The target, bacterial UPF0251 protein Ana3638_07115: MPRSAKCRKVCAEFDHKVFTPEDNRLGYIVLSVDELEALRLCDLEDLEQEDAAKKMGISRGTFQRILYSGRHKTVEALCDGKGILVQGGNYEITERDCHCDFGCKRCKKQP

The starting binder, a nanobody: QVQLQESGGGLVQAGGSLRLSCAASGSTSGIMVMGWYRQAPGKEREQVAGILGDGTLYYADSVKGRFTISRDNDTVYLQMNSLKPEDTAVYYCAALEYNPRTQSADIAYWGQGTQVTVSS

Computed backbone of the complex, before any changes:
């Protein structure tokens, strides 16, 4: 088994990387790109975890850990009034695997 | 362990320009965001602009189109054009370091501040 984390496939770059609450407090929860992709696939696009994991090129178990971490960070930011900084993670962009029937909101290219 | 040194403030007429500089030194490898904040007398400190390690830029709405942030290695610049009296404030350079315990960029380093005064 490889000792490094498996590289996660992400449909497209996210354009918006800094989210600041109205009171502009210092400090940002760091939401990695692979965490945000997991949230997008499961919680925005409503894919089952098995299908979302396949799109990301990882096992369902790995997907679940990423998803749950992303969910926790997002809710913490919203509940505690913290900013969110989208950066990092172990991923690669793969536009050819993006199946956007009408242009995915996160993917600007045709399938 | 990060030290920030600002320069470039001063007095300027409305409509004029100033360029602020912030040199970072020390253990800078964990810095995720560098940027500028300002505080006018009697007001809360507010974010002005920021730059991420990957070059992504952020601006407050009040300065968009007038201010430009840029970076050259460990020095961050704020070009301030079309200055207005309401831009009068002490401007602070800030750097945010990643904290693995909180998984957040919440360890803040501050410069001493530089006064910008815009006369009408």
């Amino acid at each position: 088994m490889p000792r490094s984390a498996k590289c996660r496939k992400v449909c497209a770059e996210f354009d918006h990387k800094v989210f600041t609450p109205e009171d502009n407090r210092l400090g940002y929860i760091v939401l990695s790109v692979d965490e945000l992709e997991a949230l997008r696939l499961c919680d925005l696009e409503d894919l089952e975890q098995e299908d979302a994991a396949k799109k990301m090129g990882i096992s369902r178990g790995t997907f679940q850990r990423i998803l749950y971490s992303g969910r926790h960070k997002t809710v913490e930011a919203l509940c505690d009034g913290k900013g969110i900084l989208v950066q990092g993670g172990n991923y690669e962009i793969t536009e050819r695997d993006c199946h956007c029937d009408f242009g995915c909101k996160r993917c600007k290219k045709q399938p | 362990q990060v030290q920030l040194q600002e320069s470039g403030g001063g007095l300027v007429q409305a409509g004029g320009s100033l360029r602020l500089s912030c040199a970072a030194s020390g253990s800078t490898s964990g810095i995720m965001v560098m940027g500028w904040y300002r505080q006018a007398p009697g007001k809360e400190r507010e974010q002005v602009a920021g730059i991420l390690g990957d070059g992504t830029l952020y601006y407050a709405d009040s300065v968009k189109g007038r201010f430009t942030i840029s970076r050259d290695n460990d020095t961050v610049y704020l070009q301030m054009n079309s200055l207005k009296p309401e831009d009068t404030a002490v401007y602070y350079c800030a750097a945010l370091e990643y904290n693995p315990r909180t998984q957040s960029a919440d360890i803040a380093y501050w410069g001493q501040g530089t006064q910008v005064t815009v006369s009408s």

The site centered on target strands carrying Tyr28, Val30 and Leu85, flanked by loop residues Lys17 and Val18 and by Lys73 on a helix. The binder's CDR1 and CDR2 loops covered Leu85, while CDR3 made backbone hydrogen bonds with target Tyr28 and Val30. Numbering is sequential along each chain and follows no antibody scheme. Every structure and binding effect described here was computed, not measured.

## Step 1: Positions 58 and 105

When arginine in place of Tyr58 and tyrosine in place of Ala105 were introduced, the predicted complex was weaker. Arg58 hydrogen-bonded to the backbone of target Val18, and Tyr105 reached target Val30, Leu85 and Gln87. Losses elsewhere, including binder Asp54's salt bridge to target Lys17, may have outweighed these gains.

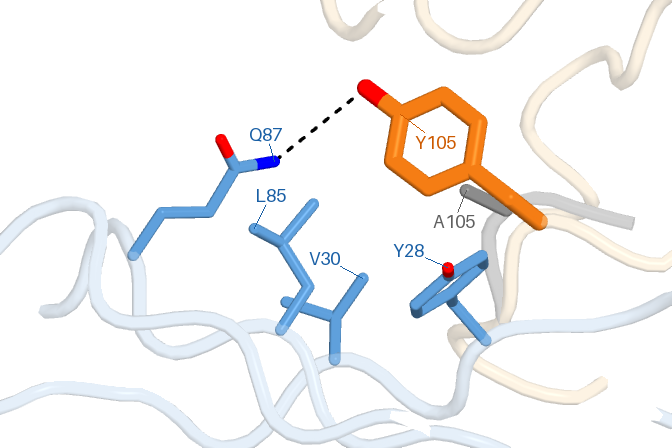
Tyrosine (orange) in place of Ala105 (gray), with target Tyr28, Val30, Leu85 and Gln87 (blue). Dashes in these pictures mark polar contacts in a single prediction; the text counts only contacts that most of the models share.

## Step 2: Position 96

Relative to the starting design, valine in place of Leu96 seemed to disfavor the modelled complex. The shorter CDR3 side chain kept target Tyr28 and added Leu26, but binder Gln103 lost its hold on target Val30 and Lys73, suggesting that the loop had shifted.

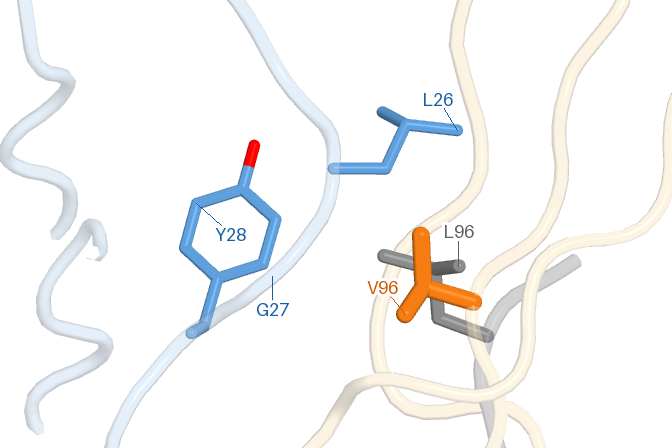
Valine in place of Leu96, with target Leu26, Gly27 and Tyr28.

## Step 3: Position 103

Glutamate in place of Gln103 left predicted binding where it was. The two similarly sized residues both lay against target Lys73 and made the backbone bond to Val30, and the added charge formed no salt bridge. The starting design was kept.

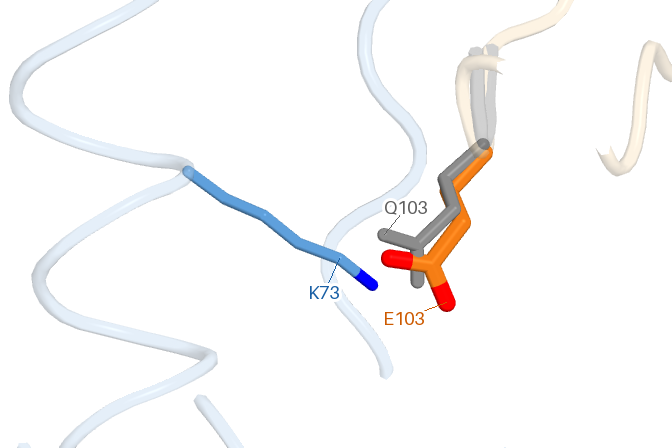
Glutamate in place of Gln103, with target Lys73.

## Step 4: Position 52

With phenylalanine in place of Leu52, the predicted affinity rose. Leucine had rested on target Val18 and Leu85, and the ring extended this CDR2 contact to Tyr28. Fuller coverage of the hydrophobic patch probably outweighed some packing lost nearby. This became the best design so far.

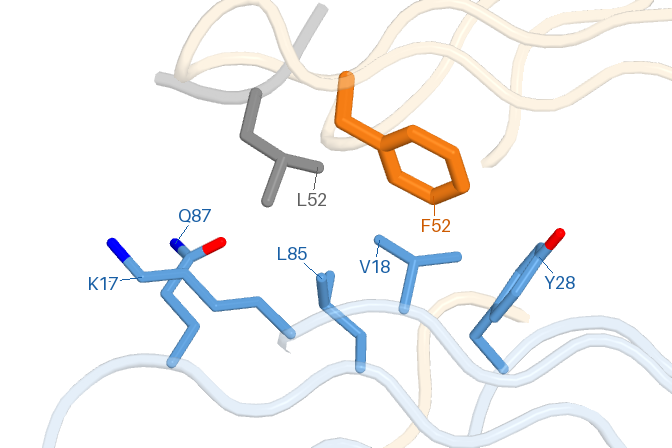
Phenylalanine in place of Leu52, with target Val18, Tyr28 and Leu85.

## Step 5: Positions 52 and 98

With serine in place of Phe52 and phenylalanine in place of Tyr98, predicted binding went down. Serine only grazed target Leu85 and Gln87, whereas Phe98 preserved the contact with target Val30. Lost hydrophobic coverage at position 52 was a plausible cause, although neither mutation was tested alone.

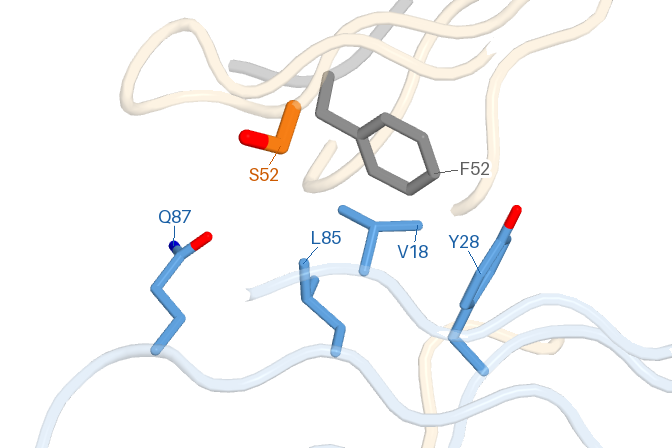
Serine in place of Phe52, with target Val18, Tyr28, Leu85 and Gln87.

## Step 6: Positions 56 and 105

When tyrosine in place of Thr56 and methionine in place of Ala105 were introduced, the modelled complex was far weaker. Tyr56 still met target Val18, and Met105 kept its backbone bond while reaching target Leu85. As in step 1, binder Met32 lost target Val30, hinting that bulk at position 105 crowded it.

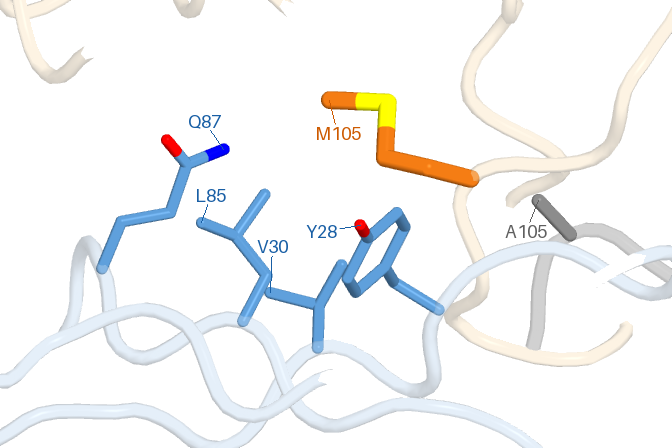
Methionine in place of Ala105, with target Tyr28, Val30, Leu85 and Gln87.

## Step 7: Positions 103 and 108

Relative to the best design so far, glutamate in place of Gln103 and phenylalanine in place of Ala108 were predicted to favor complex formation. A hydrogen bond to target Lys73 became a salt bridge, and Phe108 covered target Leu26 and Gly27, where alanine had made no lasting contact. Binder Tyr37 also gained a bond to the backbone of target Asn24.

Glutamate alone had been neutral, which pointed toward the ring or the combination, though that test preceded Phe52. Both mutations were carried forward with Phe52.

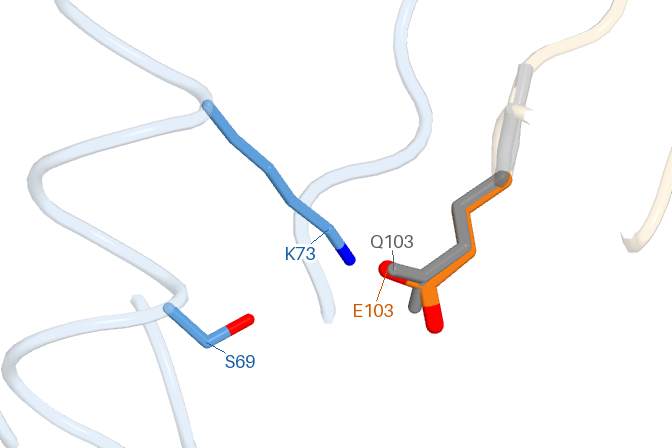
Glutamate in place of Gln103, with target Ser69 and Lys73.

## Step 8: Positions 98 and 104

Phenylalanine in place of Tyr98 and asparagine in place of Ser104 shifted computed binding very unfavorably. Phe98 stayed on target Val30. Where serine had only brushed the target strand, asparagine pressed against its Tyr28 and Ile29 and hydrogen-bonded to target Glu76. These contacts did not explain the loss.

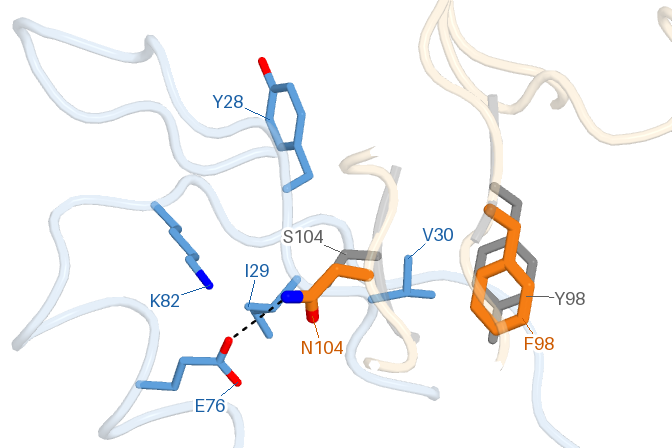
Asparagine in place of Ser104 and phenylalanine in place of Tyr98, with target Tyr28, Ile29, Val30 and Glu76.

## Step 9: Positions 54 and 58

With tyrosine in place of Asp54 and histidine in place of Tyr58, the predicted affinity held steady. Position 54 traded its salt bridge with target Lys17 for packing against His16, perhaps an even exchange, while His58 remained on target Thr20. Neither mutation was kept.

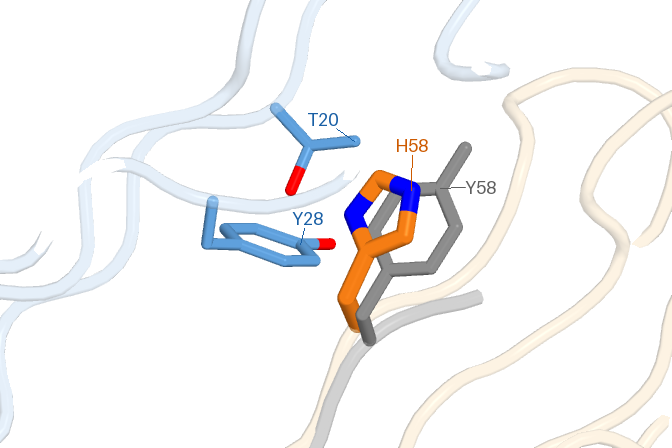
Histidine in place of Tyr58, with target Thr20 and Tyr28.

## Step 10: Position 98

With glutamine in place of Tyr98, computed binding went down steeply. The flexible, polar side chain lost target Val30, and binder Glu103 lost both its backbone bond and its salt bridge. The ring appeared to brace this part of CDR3 against the target.

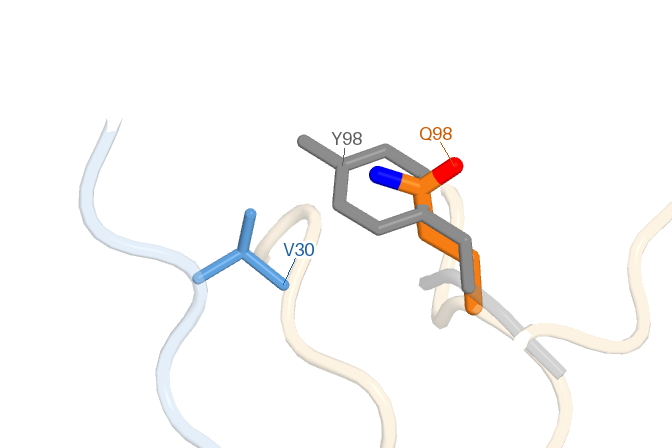
Glutamine in place of Tyr98, with target Val30.

## Step 11: Positions 103 and 108

When proline in place of Glu103 and tryptophan in place of Phe108 were introduced, the predicted complex was much weaker, and the binder could not be placed reliably. Proline lacks both a backbone amide hydrogen and a charge to pair with target Lys73, but the larger ring at position 108 could also have contributed.

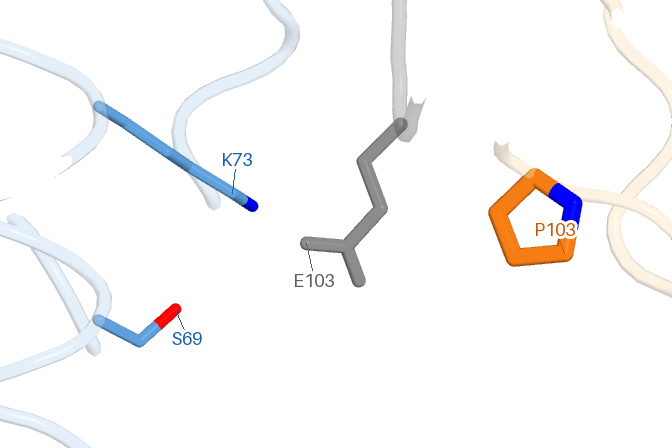
Proline in place of Glu103, laid onto the earlier design's pose, with target Ser69 and Lys73.

## Step 12: Position 104

Relative to the best design so far, aspartate in place of Ser104 seemed to disfavor the modelled complex strongly. It touched target Ile29 and formed a salt bridge with Lys82, but sat close to the target's negative Glu76. Repulsion may have mattered, although the loss in step 8, which included neutral asparagine, suggested a limit on size too.

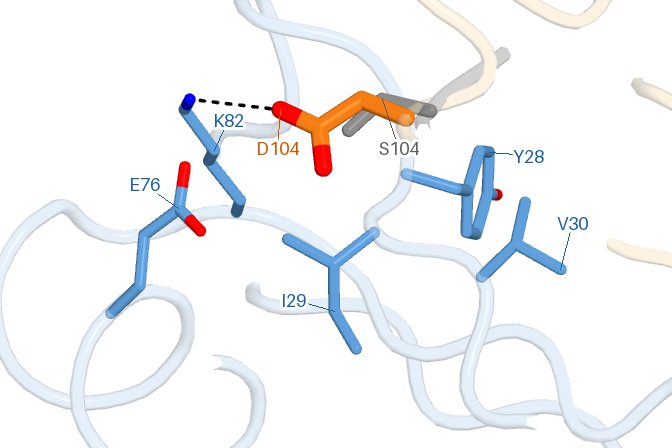
Aspartate in place of Ser104, with target Ile29, Glu76 and Lys82.

## Step 13: Positions 103 and 106

Aspartate in place of Glu103 and glycine in place of Asp106 shifted predicted binding sharply for the worse, leaving no trustworthy arrangement of the complex. A shorter acid might have fallen short of target Lys73. Asp106 had scarcely met target Leu26, but glycine there might have loosened CDR3.

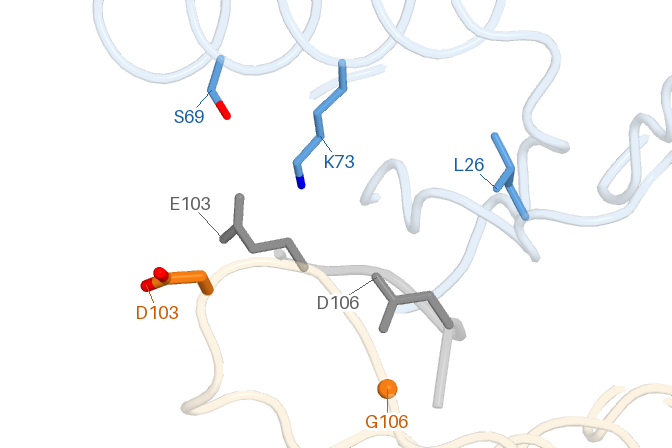
Aspartate in place of Glu103 and glycine in place of Asp106, laid onto the earlier design's pose, with target Leu26, Ser69 and Lys73.

## Step 14: Positions 103 and 104

With isoleucine in place of both Glu103 and Ser104, the expected affinity fell greatly, and the binder's position became uncertain. The pair removed the charge facing target Lys73 and added branched bulk beside the target strand, either of which could have been responsible.

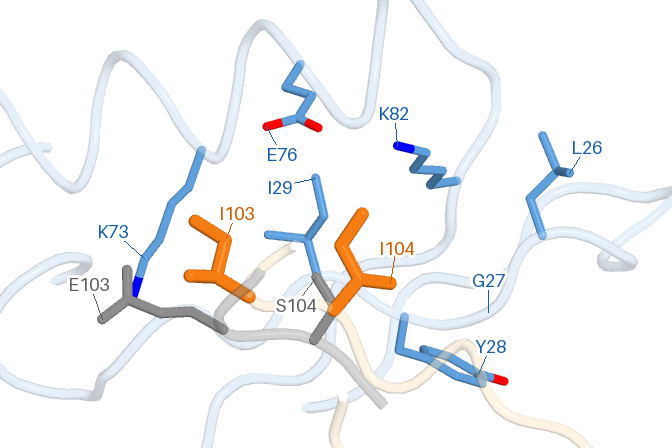
Isoleucine in place of Glu103 and Ser104, with target Tyr28, Ile29, Lys73 and Glu76.

## Step 15: Position 58

With threonine in place of Tyr58, predicted binding stayed put. The contact moved from target Thr20 to Val18, and binder Tyr37 lost its bond to target Asn24, so neither that bond nor the ring seemed essential. Tyrosine was retained.

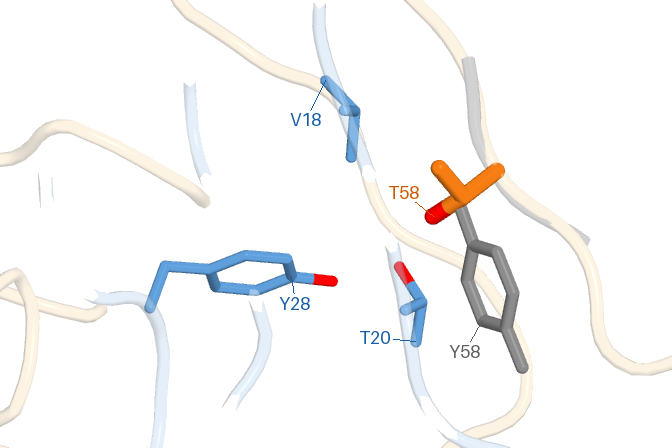
Threonine in place of Tyr58, with target Val18, Thr20 and Tyr28.

## Step 16: Positions 52 and 104

When arginine was introduced in place of both Phe52 and Ser104, the computed complex was far weaker. Arg52 lost the ring's contact with target Tyr28. Arg104 paired with target Glu76 but approached the target's positive Lys73 and Lys82. Together with step 12, this suggested that either charge at position 104 met a repelling neighbor.

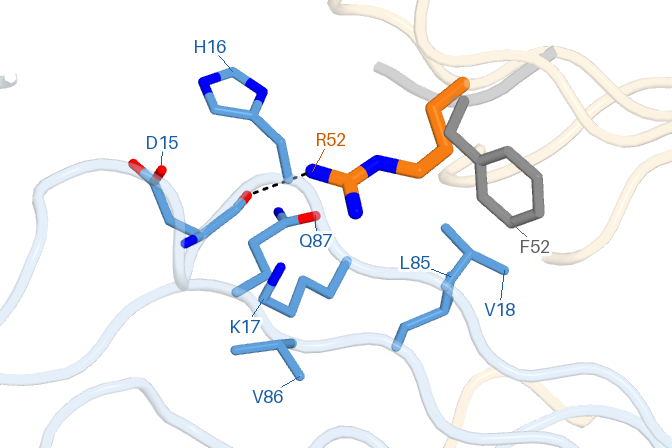
Arginine in place of Phe52, with target Lys17, Val18, Leu85 and Gln87.

## Step 17: Position 56

Relative to the best design so far, isoleucine in place of Thr56 seemed to leave predicted complex formation unaffected. It kept target Val18 and added packing against Lys17, perhaps offsetting the loss of binder Asp54's salt bridge to that lysine. It was not adopted.

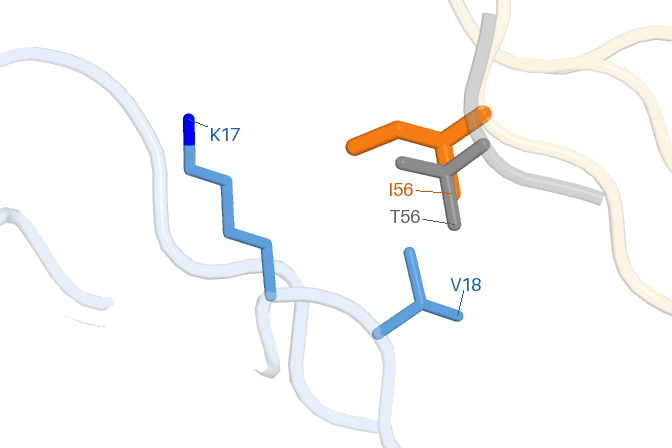
Isoleucine in place of Thr56, with target Lys17 and Val18.

## The resulting design

The best design overall: QVQLQESGGGLVQAGGSLRLSCAASGSTSGIMVMGWYRQAPGKEREQVAGIFGDGTLYYADSVKGRFTISRDNDTVYLQMNSLKPEDTAVYYCAALEYNPRTESADIFYWGQGTQVTVSS

It carried phenylalanine in place of Leu52, glutamate in place of Gln103 and phenylalanine in place of Ala108. Its predicted binding was far better than that of the starting design, and its interface was modelled with moderate confidence.

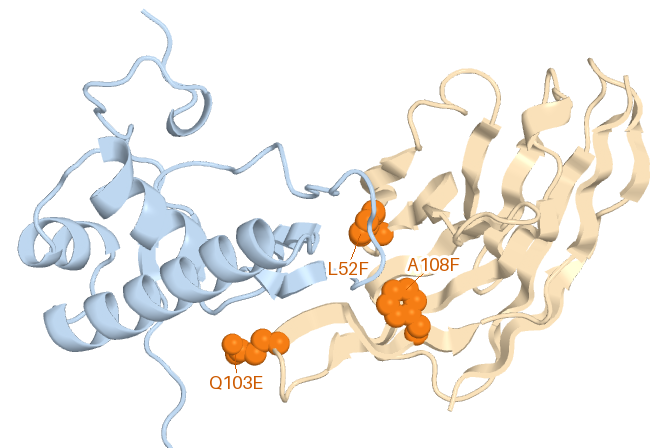
The final complex, with the target pale blue, the binder pale orange and the mutated side chains Phe52, Glu103 and Phe108 as orange spheres.

## What the predictions favored

The predictions favored aromatic rings at binder position 52, over target Val18, Tyr28 and Leu85, and at position 98, over target Val30. CDR3 held the target strand through backbone bonds from positions 103 and 105, apparently supported by Leu96. Glu103 and Phe108 were favored as a pair, one meeting target Lys73 and the other covering Leu26 and Gly27. Binder positions 54, 56 and 58 tolerated some substitutions without gain.

The changes to avoid were polar replacements for the rings at 52 and 98, a shorter side chain at 96, and anything larger than Ser104 or Ala105. Proline, aspartate and isoleucine at 103 also accompanied large predicted losses, although these, like several of the others, were seen only in double mutants. At 104 and 105, beside the paired backbones, designs with small side chains fared better even when larger ones added contacts.